# A nanobody against an ABM domain-containing protein

The surface that this nanobody covered on its target, an ABM domain-containing protein, ran from a helix into an exposed loop and across the neighbouring strands. It offered hydrophobic side chains, accessible backbone groups and charged residues.

Target sequence: MVARLWHGVTLTAVADAYLAFLRERAVADYRATPGNLAVHILRRDEGRLSHFITLTHWQSRQAIEAFAGADITRAKYYPEDAGFLLEYEPTVQHYEIEAYPIADP

Starting nanobody: QLQLQESGPGLVKPSETLSLTCTVSGGSISSGGNLWGWIRQPPGKGLEWIGHINDFGNTLYEPSLENRVTISVDTSKNQFSLKLSSVTAADTAVYYCARIRLLSKDDHRGQGTLVTVSS

This is the structural model for those sequences.
């Protein structure tokens, strides 16, 4: 299992709108991609800035190619991102997942 | 390897517009993701953040300067600029351009250029 982690920053003034956009577009695209196992969007507000992390779980690096293209280290952006993002990661990191689930799900 | 170099007039008359350019080398504005900004240090004072811009043109400015400041980017020349209108003696400072990283809090500044506002 592979984790994919991306980081971006918006103005807090548009952060609610950005989160709504992510729900309607990015989350849907993640979940529609075969081999996606989970999608988490993390948010932290810091004054006039809001930090977002997308943390997604995947069966394999090959499964991520269907979402992100052949070079999975590149972040996937939508045209709408230009209206929201200040600082953002053009490349993304991938991590092997070692999971320790709760015994009684 | 990333280098930022400020350029522009060192003397500006009161009420006129201060205009500076930052030339970026050893890195690319068009690669995206970074904030490119301006910071100043008035004589005998600490550093004051002016504002920043990204490669999309999205900006954030210091609230007290917002009505006088414009930061612009020219990705084709690998440059970004500052315009500060209606200057007074209070705008005399060393001006620095910078690559600003909020995520790592690892800013990279140029060497700075003194701008004096004087008749």
């Amino acid at each position: 299992m592979v984790a994919r982690l991306w980081h971006g920053v918006t103005l807090t003034a548009v952060a609610d709108a950005y989160l709504a956009f992510l729900r309607e577009r990015a989350v849907a695209d993640y979940r529609a991609t075969p081999g996606n196992l989970a999608v988490h969007i993390l948010r932290r507000d810091e004054g006039r800035l809001s930090h977002f992390i997308t943390l997604t779980h995947w069966q394999s690096r090959q499964a991520i190619e269907a979402f992100a293209g052949a070079d999975i280290t590149r972040a996937k952006y939508y045209p709408e991102d230009a209206g929201f993002l200040l600082e953002y990661e053009p490349t993304v990191q991938h991590y092997e997942i070692e999971a320790y689930p709760i015994a009684d799900p | 390897q990333l280098q930022l170099q400020e350029s522009g007039p060192g003397l500006v008359k009161p009420s006129e517009t201060l205009s500076l350019t930052c030339t970026v080398s050893g890195g690319s504005i068009s690669s995206g993701g970074n904030l490119w900004g301006w910071i100043r240090q008035p004589p005998g004072k600490g550093l004051e953040w002016i504002g920043h811009i990204n490669d999309f043109g999205n900006t954030l400015y210091e609230p007290s300067l917002e009505n006088r400041v414009t930061i612009s980017v020219d990705t084709s020349k690998n440059q970004f600029s500052l315009k500060l209108s209606s200057v007074t003696a209070a705008d005399t400072a060393v001006y620095y351009c910078a690559r600003i990283r909020l995520l790592s809090k690892d800013d990279h500044r140029g060497q700075g250029t003194l701008v004096t506002v004087s008749s």

Residues are numbered sequentially along each chain, not by an antibody scheme. All structures and binding effects described here were predicted computationally rather than measured.

At the start, the binder's CDR1 met the target loop at Leu86, Glu87 and Tyr88. CDR2 spanned the target from Ala82 and that loop to Leu11 and Arg48, while CDR3 lay against target His7, Val9 and Glu87. Each variant was made from the running best and compared with it.

## CDR1 and the target loop

G33A gave a variant expected to be a weaker binder than the start. The backbone of binder Gly33 had hydrogen-bonded to target Tyr88, whereas alanine lost that bonding and rested against target Pro90. Glycine allows backbone shapes that are costly for other residues, which may have helped CDR1 meet the loop.

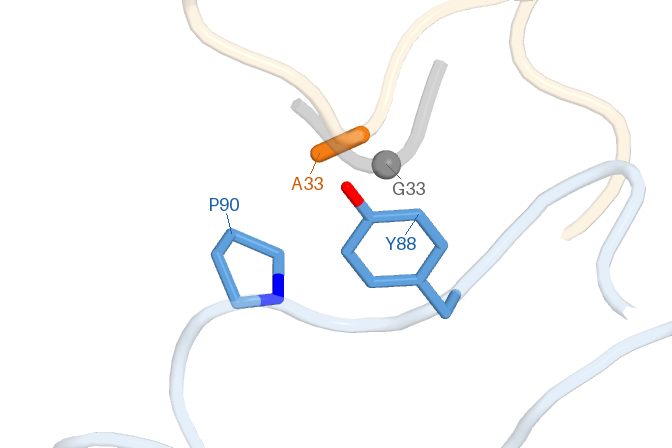
G33A beside target Tyr88 and Pro90, with the old residue in gray, the new in orange and the target in blue. Only one of the repeated predictions is pictured each time, with dashes for its possible hydrogen bonds; some don't hold up in repeat predictions, and the text doesn't count them.

## CDR2 and CDR3 across the helix and strands

The combination N58I/T59S/S104R was expected to be a stronger binder and became the running best. In CDR2, Asn58 had hydrogen-bonded to the backbone of target Ala82 and Leu85. Isoleucine instead nestled among target Leu11, Gly83, Phe84 and Leu86, a largely nonpolar patch suited to its branched hydrocarbon. Binder Ser59 and Arg104 only grazed the target, and binder Asp55 lost its hydrogen bond to target Tyr88. This variant alone could not apportion the gain among its mutations.

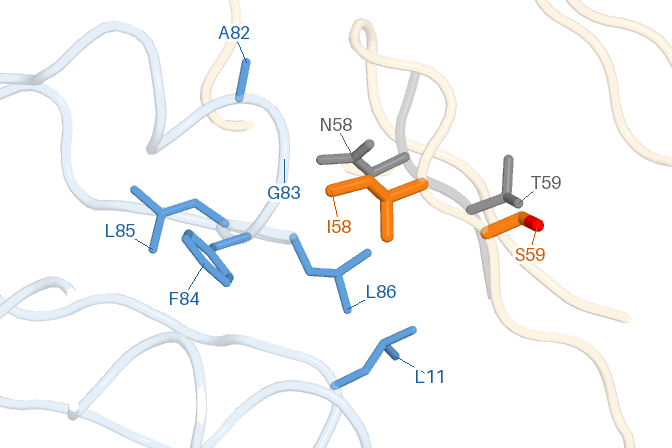
N58I/T59S with target Leu11 and the stretch from Ala82 to Leu86.

With F56H/L60A/L103F, a much weaker binder was expected. Binder His56 kept the contact with target Ala82 and added a hydrogen bond to Tyr88. Binder Phe103 traded target Val9 and Tyr88 for Gly8 and Glu89. Shortening binder Leu60 removed its close contact with target Leu11 and Arg48, and binder Ile58 also lost Leu11. Uncovering that leucine may have been costly, although the mutations were not separated.

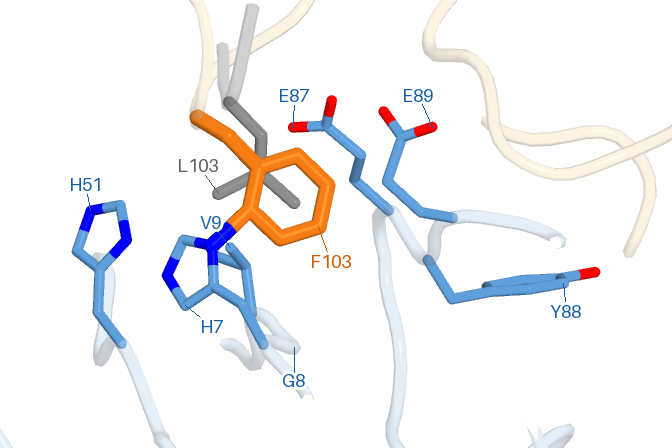
L103F amid target His7, Gly8, Val9, His51 and Glu87 to Glu89.

## The margins of the interface

D107L, in CDR3, was expected to make a stronger binder and was carried forward. Neither aspartate nor leucine had a lasting contact with the target, though binder Leu35 and Leu102 both gained contact with target Glu87. The benefit was perhaps indirect, arising from a change in CDR3 shape or from less negative charge opposite an acidic loop.

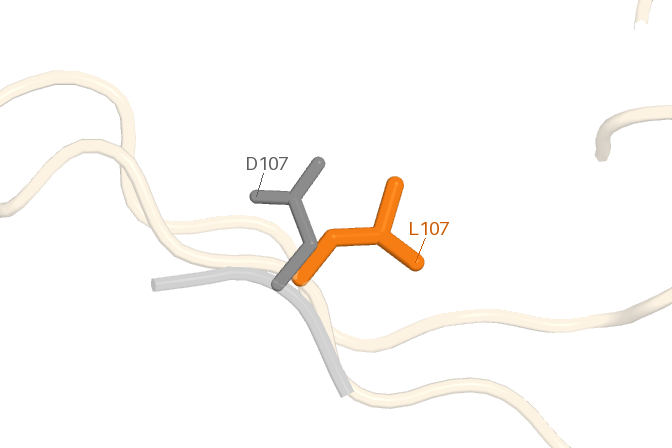
D107L, with no target residue near enough to draw.

A weaker binder was expected from Y61E in CDR2. Glutamate preserved the backbone hydrogen bond that Tyr61 made to target Arg48, so the contacts did not explain the decline. Placing an acid near that arginine produced no salt bridge.

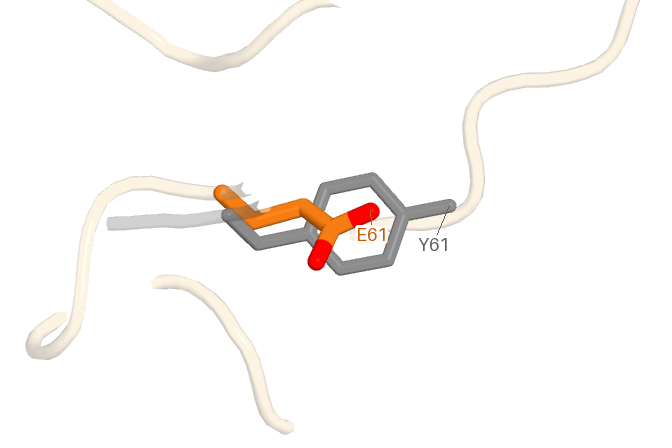
Y61E, shown without target residues because none is close enough.

R104F was also expected to be a weaker binder. In the running best, Arg104 of CDR3 now formed a salt bridge with target Glu89; phenylalanine could not, and only brushed target Glu87. Binder Phe56 also lost target Tyr88, and binder Leu102 lost target Val9. This acidic edge seemed better matched by a positive charge than by an aromatic ring.

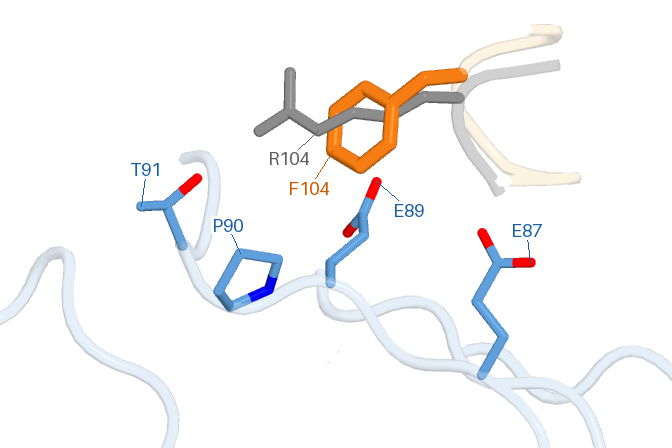
R104F near target Glu87, Glu89, Pro90 and Thr91.

## The patch beside the target helix

Reverting binder position 58 with I58N gave what was expected to be a much weaker binder. Asparagine recovered its hydrogen bonds to the backbone of target Ala82 and Leu85 but gave up the nonpolar contacts, and binder Leu102 drew away from target Val9, Leu49 and Glu87. This reversal isolated the value of Ile58. Interface hydrogen bonds largely replace bonds to water, so covering the hydrophobic patch was probably worth more.

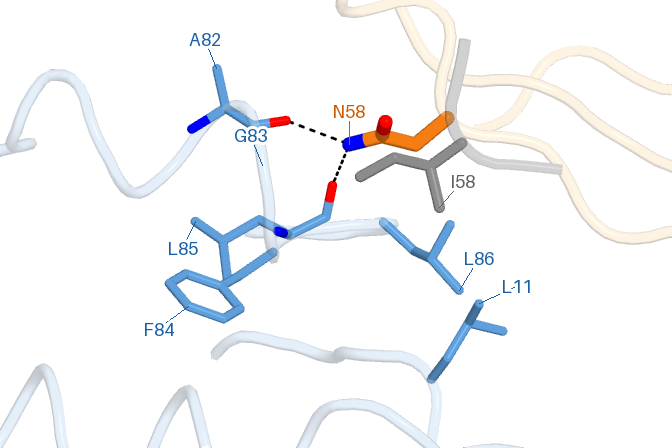
I58N facing target Leu11 and Ala82 through Leu86.

For I58W, too, the expectation was a far weaker binder. Tryptophan reached target Leu11, Val14 and Gly83 and hydrogen-bonded to the Ala82 backbone, but lacked isoleucine's contacts with target Phe84 and Leu86. Hydrophobicity was apparently not enough, as the broad, flat ring fitted the patch differently from a compact side chain.

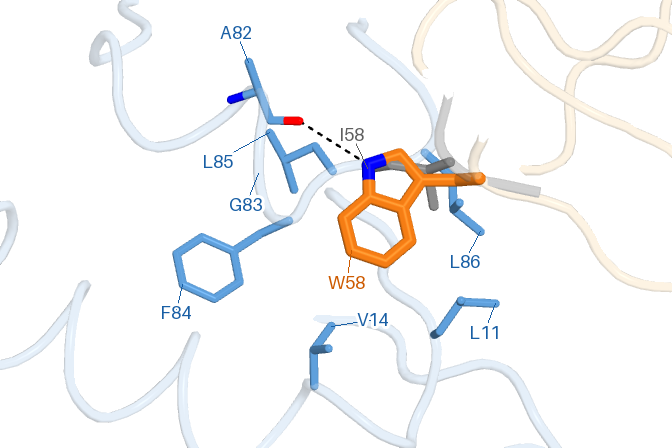
I58W with target Leu11, Val14 and Ala82 through Leu86.

## Around target Glu87, Leu11 and Arg48

R101S, in CDR3, was expected to yield a much weaker binder, and the variant could not be placed reliably on the target. Binder Arg101 had only skimmed target Glu87, too little to explain so large an effect. It may have supported the shape of CDR3 or supplied longer-range attraction.

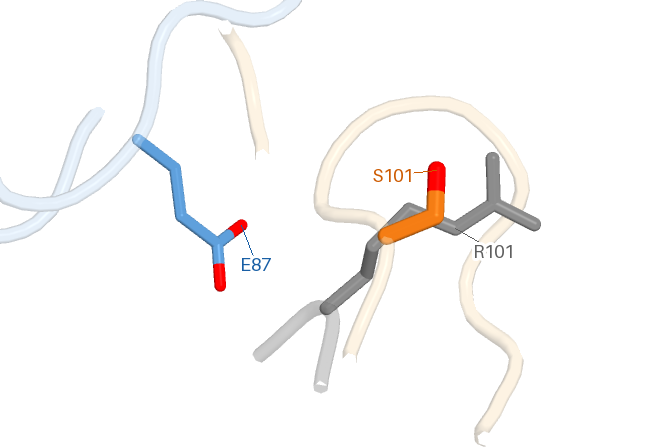
R101S near target Glu87, with the variant superimposed on the earlier design's pose.

The I58N/L60D/R101S variant was likewise expected to be a far weaker binder. Binder Asp60 formed a salt bridge with target Arg48, binder Ser101 hydrogen-bonded to target Glu87, and binder Asn58 again bonded to the target backbone. These polar gains apparently could not offset the loss of Ile58 and Arg101, each already costly alone.

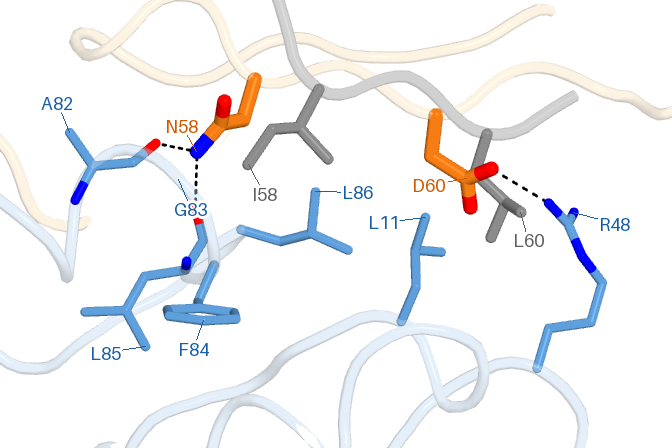
I58N/L60D with target Leu11, Arg48 and Ala82 through Leu86.

Enlarging binder Leu60 through L60F was expected to give a much weaker binder. Phenylalanine kept target Leu11 but exchanged Arg48 for Leu86, while binder Ile58 lost target Leu11, Phe84 and Leu86. The ring seemed to crowd its neighbour off the patch, and a new salt bridge between binder Glu62 and target Arg48 did not compensate.

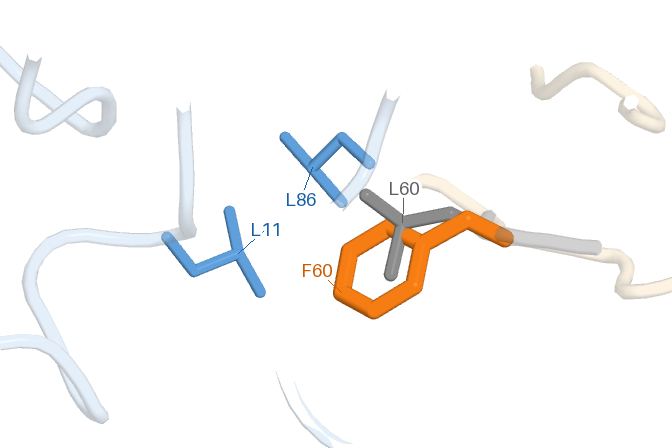
L60F beside target Leu11 and Leu86, with the old binder superimposed on the new pose.

Shrinking it through L60S also produced a variant expected to be a far weaker binder. Serine no longer lay against target Leu11 and Arg48, and binder Leu35 and Asn54 lost their interactions with target Leu86. Leucine thus appeared large enough to cover this spot without displacing its neighbours.

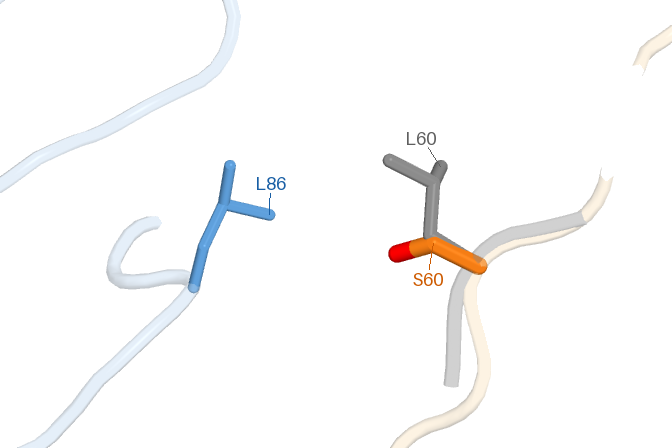
L60S near target Leu86, with the old binder overlaid on the new pose.

From L60A/R101E/L103F, a much weaker binder was expected. No dependable arrangement of the complex emerged, so new contacts could not be read. Removing binder Leu60 and reversing the charge near target Glu87 were both plausible causes, while the effect of binder Phe103 remained unresolved.

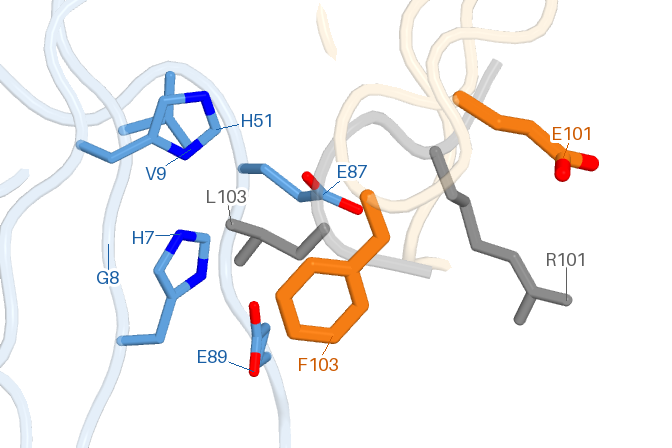
R101E/L103F with target His7, Gly8, Val9, His51, Glu87 and Glu89.

R101A was expected to be a weaker binder, though by less than R101S. Alanine, like arginine, only grazed target Glu87, but binder Leu35 and Leu102 lost their contacts with that residue. Binder Gly33 regained a backbone hydrogen bond to target Tyr88. The result again suggested an indirect supporting role for Arg101.

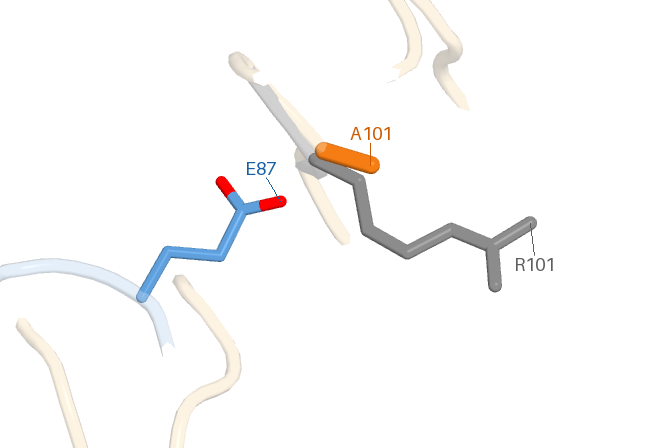
R101A next to target Glu87.

With Y61D, the expectation was a weaker binder. The backbone hydrogen bond to target Arg48 survived, while binder Leu102 lost target Val9 and Leu49. Since both acids fared poorly at position 61, either the tyrosine ring helped support CDR2 or extra negative charge may have been unwelcome.

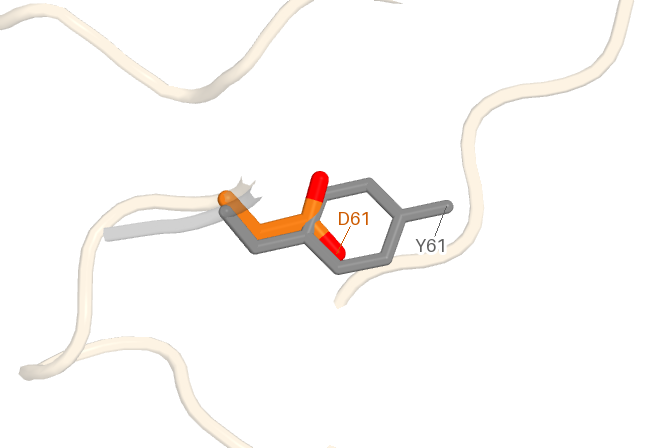
Y61D, with no target residue within drawing distance.

## CDR1 and CDR3 along the target loop

N34G, in CDR1, was expected to be a stronger binder and became the running best. Asparagine had lightly touched target Leu86, and glycine did little more, brushing Leu86 and Glu87. Direct contacts did not account for the gain; added backbone freedom may have let CDR1 settle more comfortably.

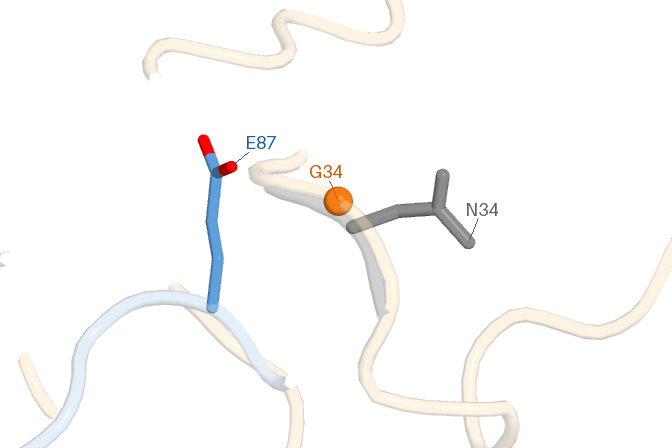
N34G beside target Glu87.

G32H/I100R/R101H led to a variant expected to be a far weaker binder. Binder Gly32 had paired its backbone with that of target Tyr88, a hydrogen bond that histidine lost. Binder Arg100 found no stable partner on the target, binder His101 stayed marginal, and binder Leu102 lost its packing against target Val9 and Glu87. Both loops changed, so no single mutation could be blamed.

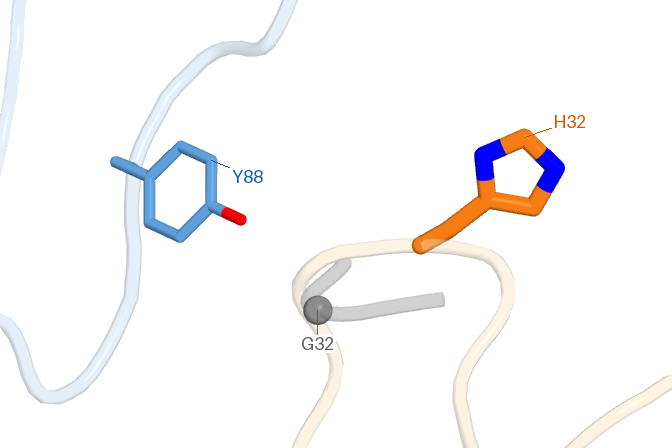
G32H next to target Tyr88.

## The whole interface

The best design overall carried N34G/N58I/T59S/S104R/D107L. It was expected to be a much stronger binder than the start, and its interface was predicted with confidence.

Final nanobody: QLQLQESGPGLVKPSETLSLTCTVSGGSISSGGGLWGWIRQPPGKGLEWIGHINDFGISLYEPSLENRVTISVDTSKNQFSLKLSSVTAADTAVYYCARIRLLRKDLHRGQGTLVTVSS

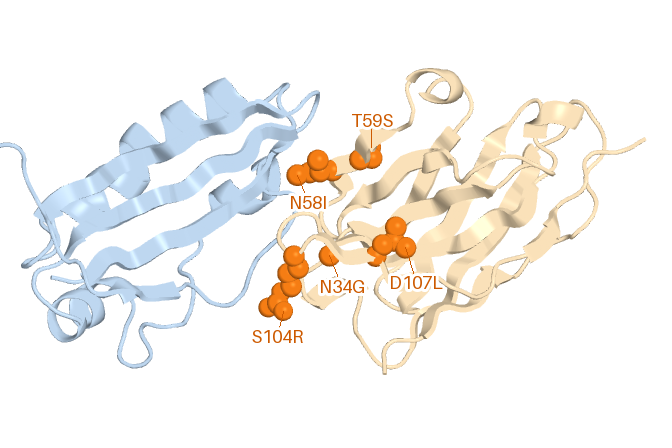
The final complex, with the target in pale blue, the binder in pale orange and side chains that differ from the start as orange spheres.

The predictions favored medium-sized aliphatic side chains in CDR2: Ile58 over target Leu11, Gly83, Phe84 and Leu86, and Leu60 against target Leu11 and Arg48. In CDR3, Leu102 and Leu103 covered the strands around target Val9 and hydrogen-bonded through their backbones to target Glu87, though neither was mutated alone. Binder Gly32, Asn54 and Phe56 completed the grip on the target loop.

Around this core, they favored arginine at binder position 104 opposite target Glu89, together with binder Arg101, Tyr61, Gly34 and Leu107, whose advantages seemed indirect. They argued against aromatic or small polar residues at binder positions 58 and 60, acids at 61, alanine at 33 and the loss of either arginine. Above all, they favored keeping well-fitted hydrophobic contacts over trading them for extra hydrogen bonds or salt bridges.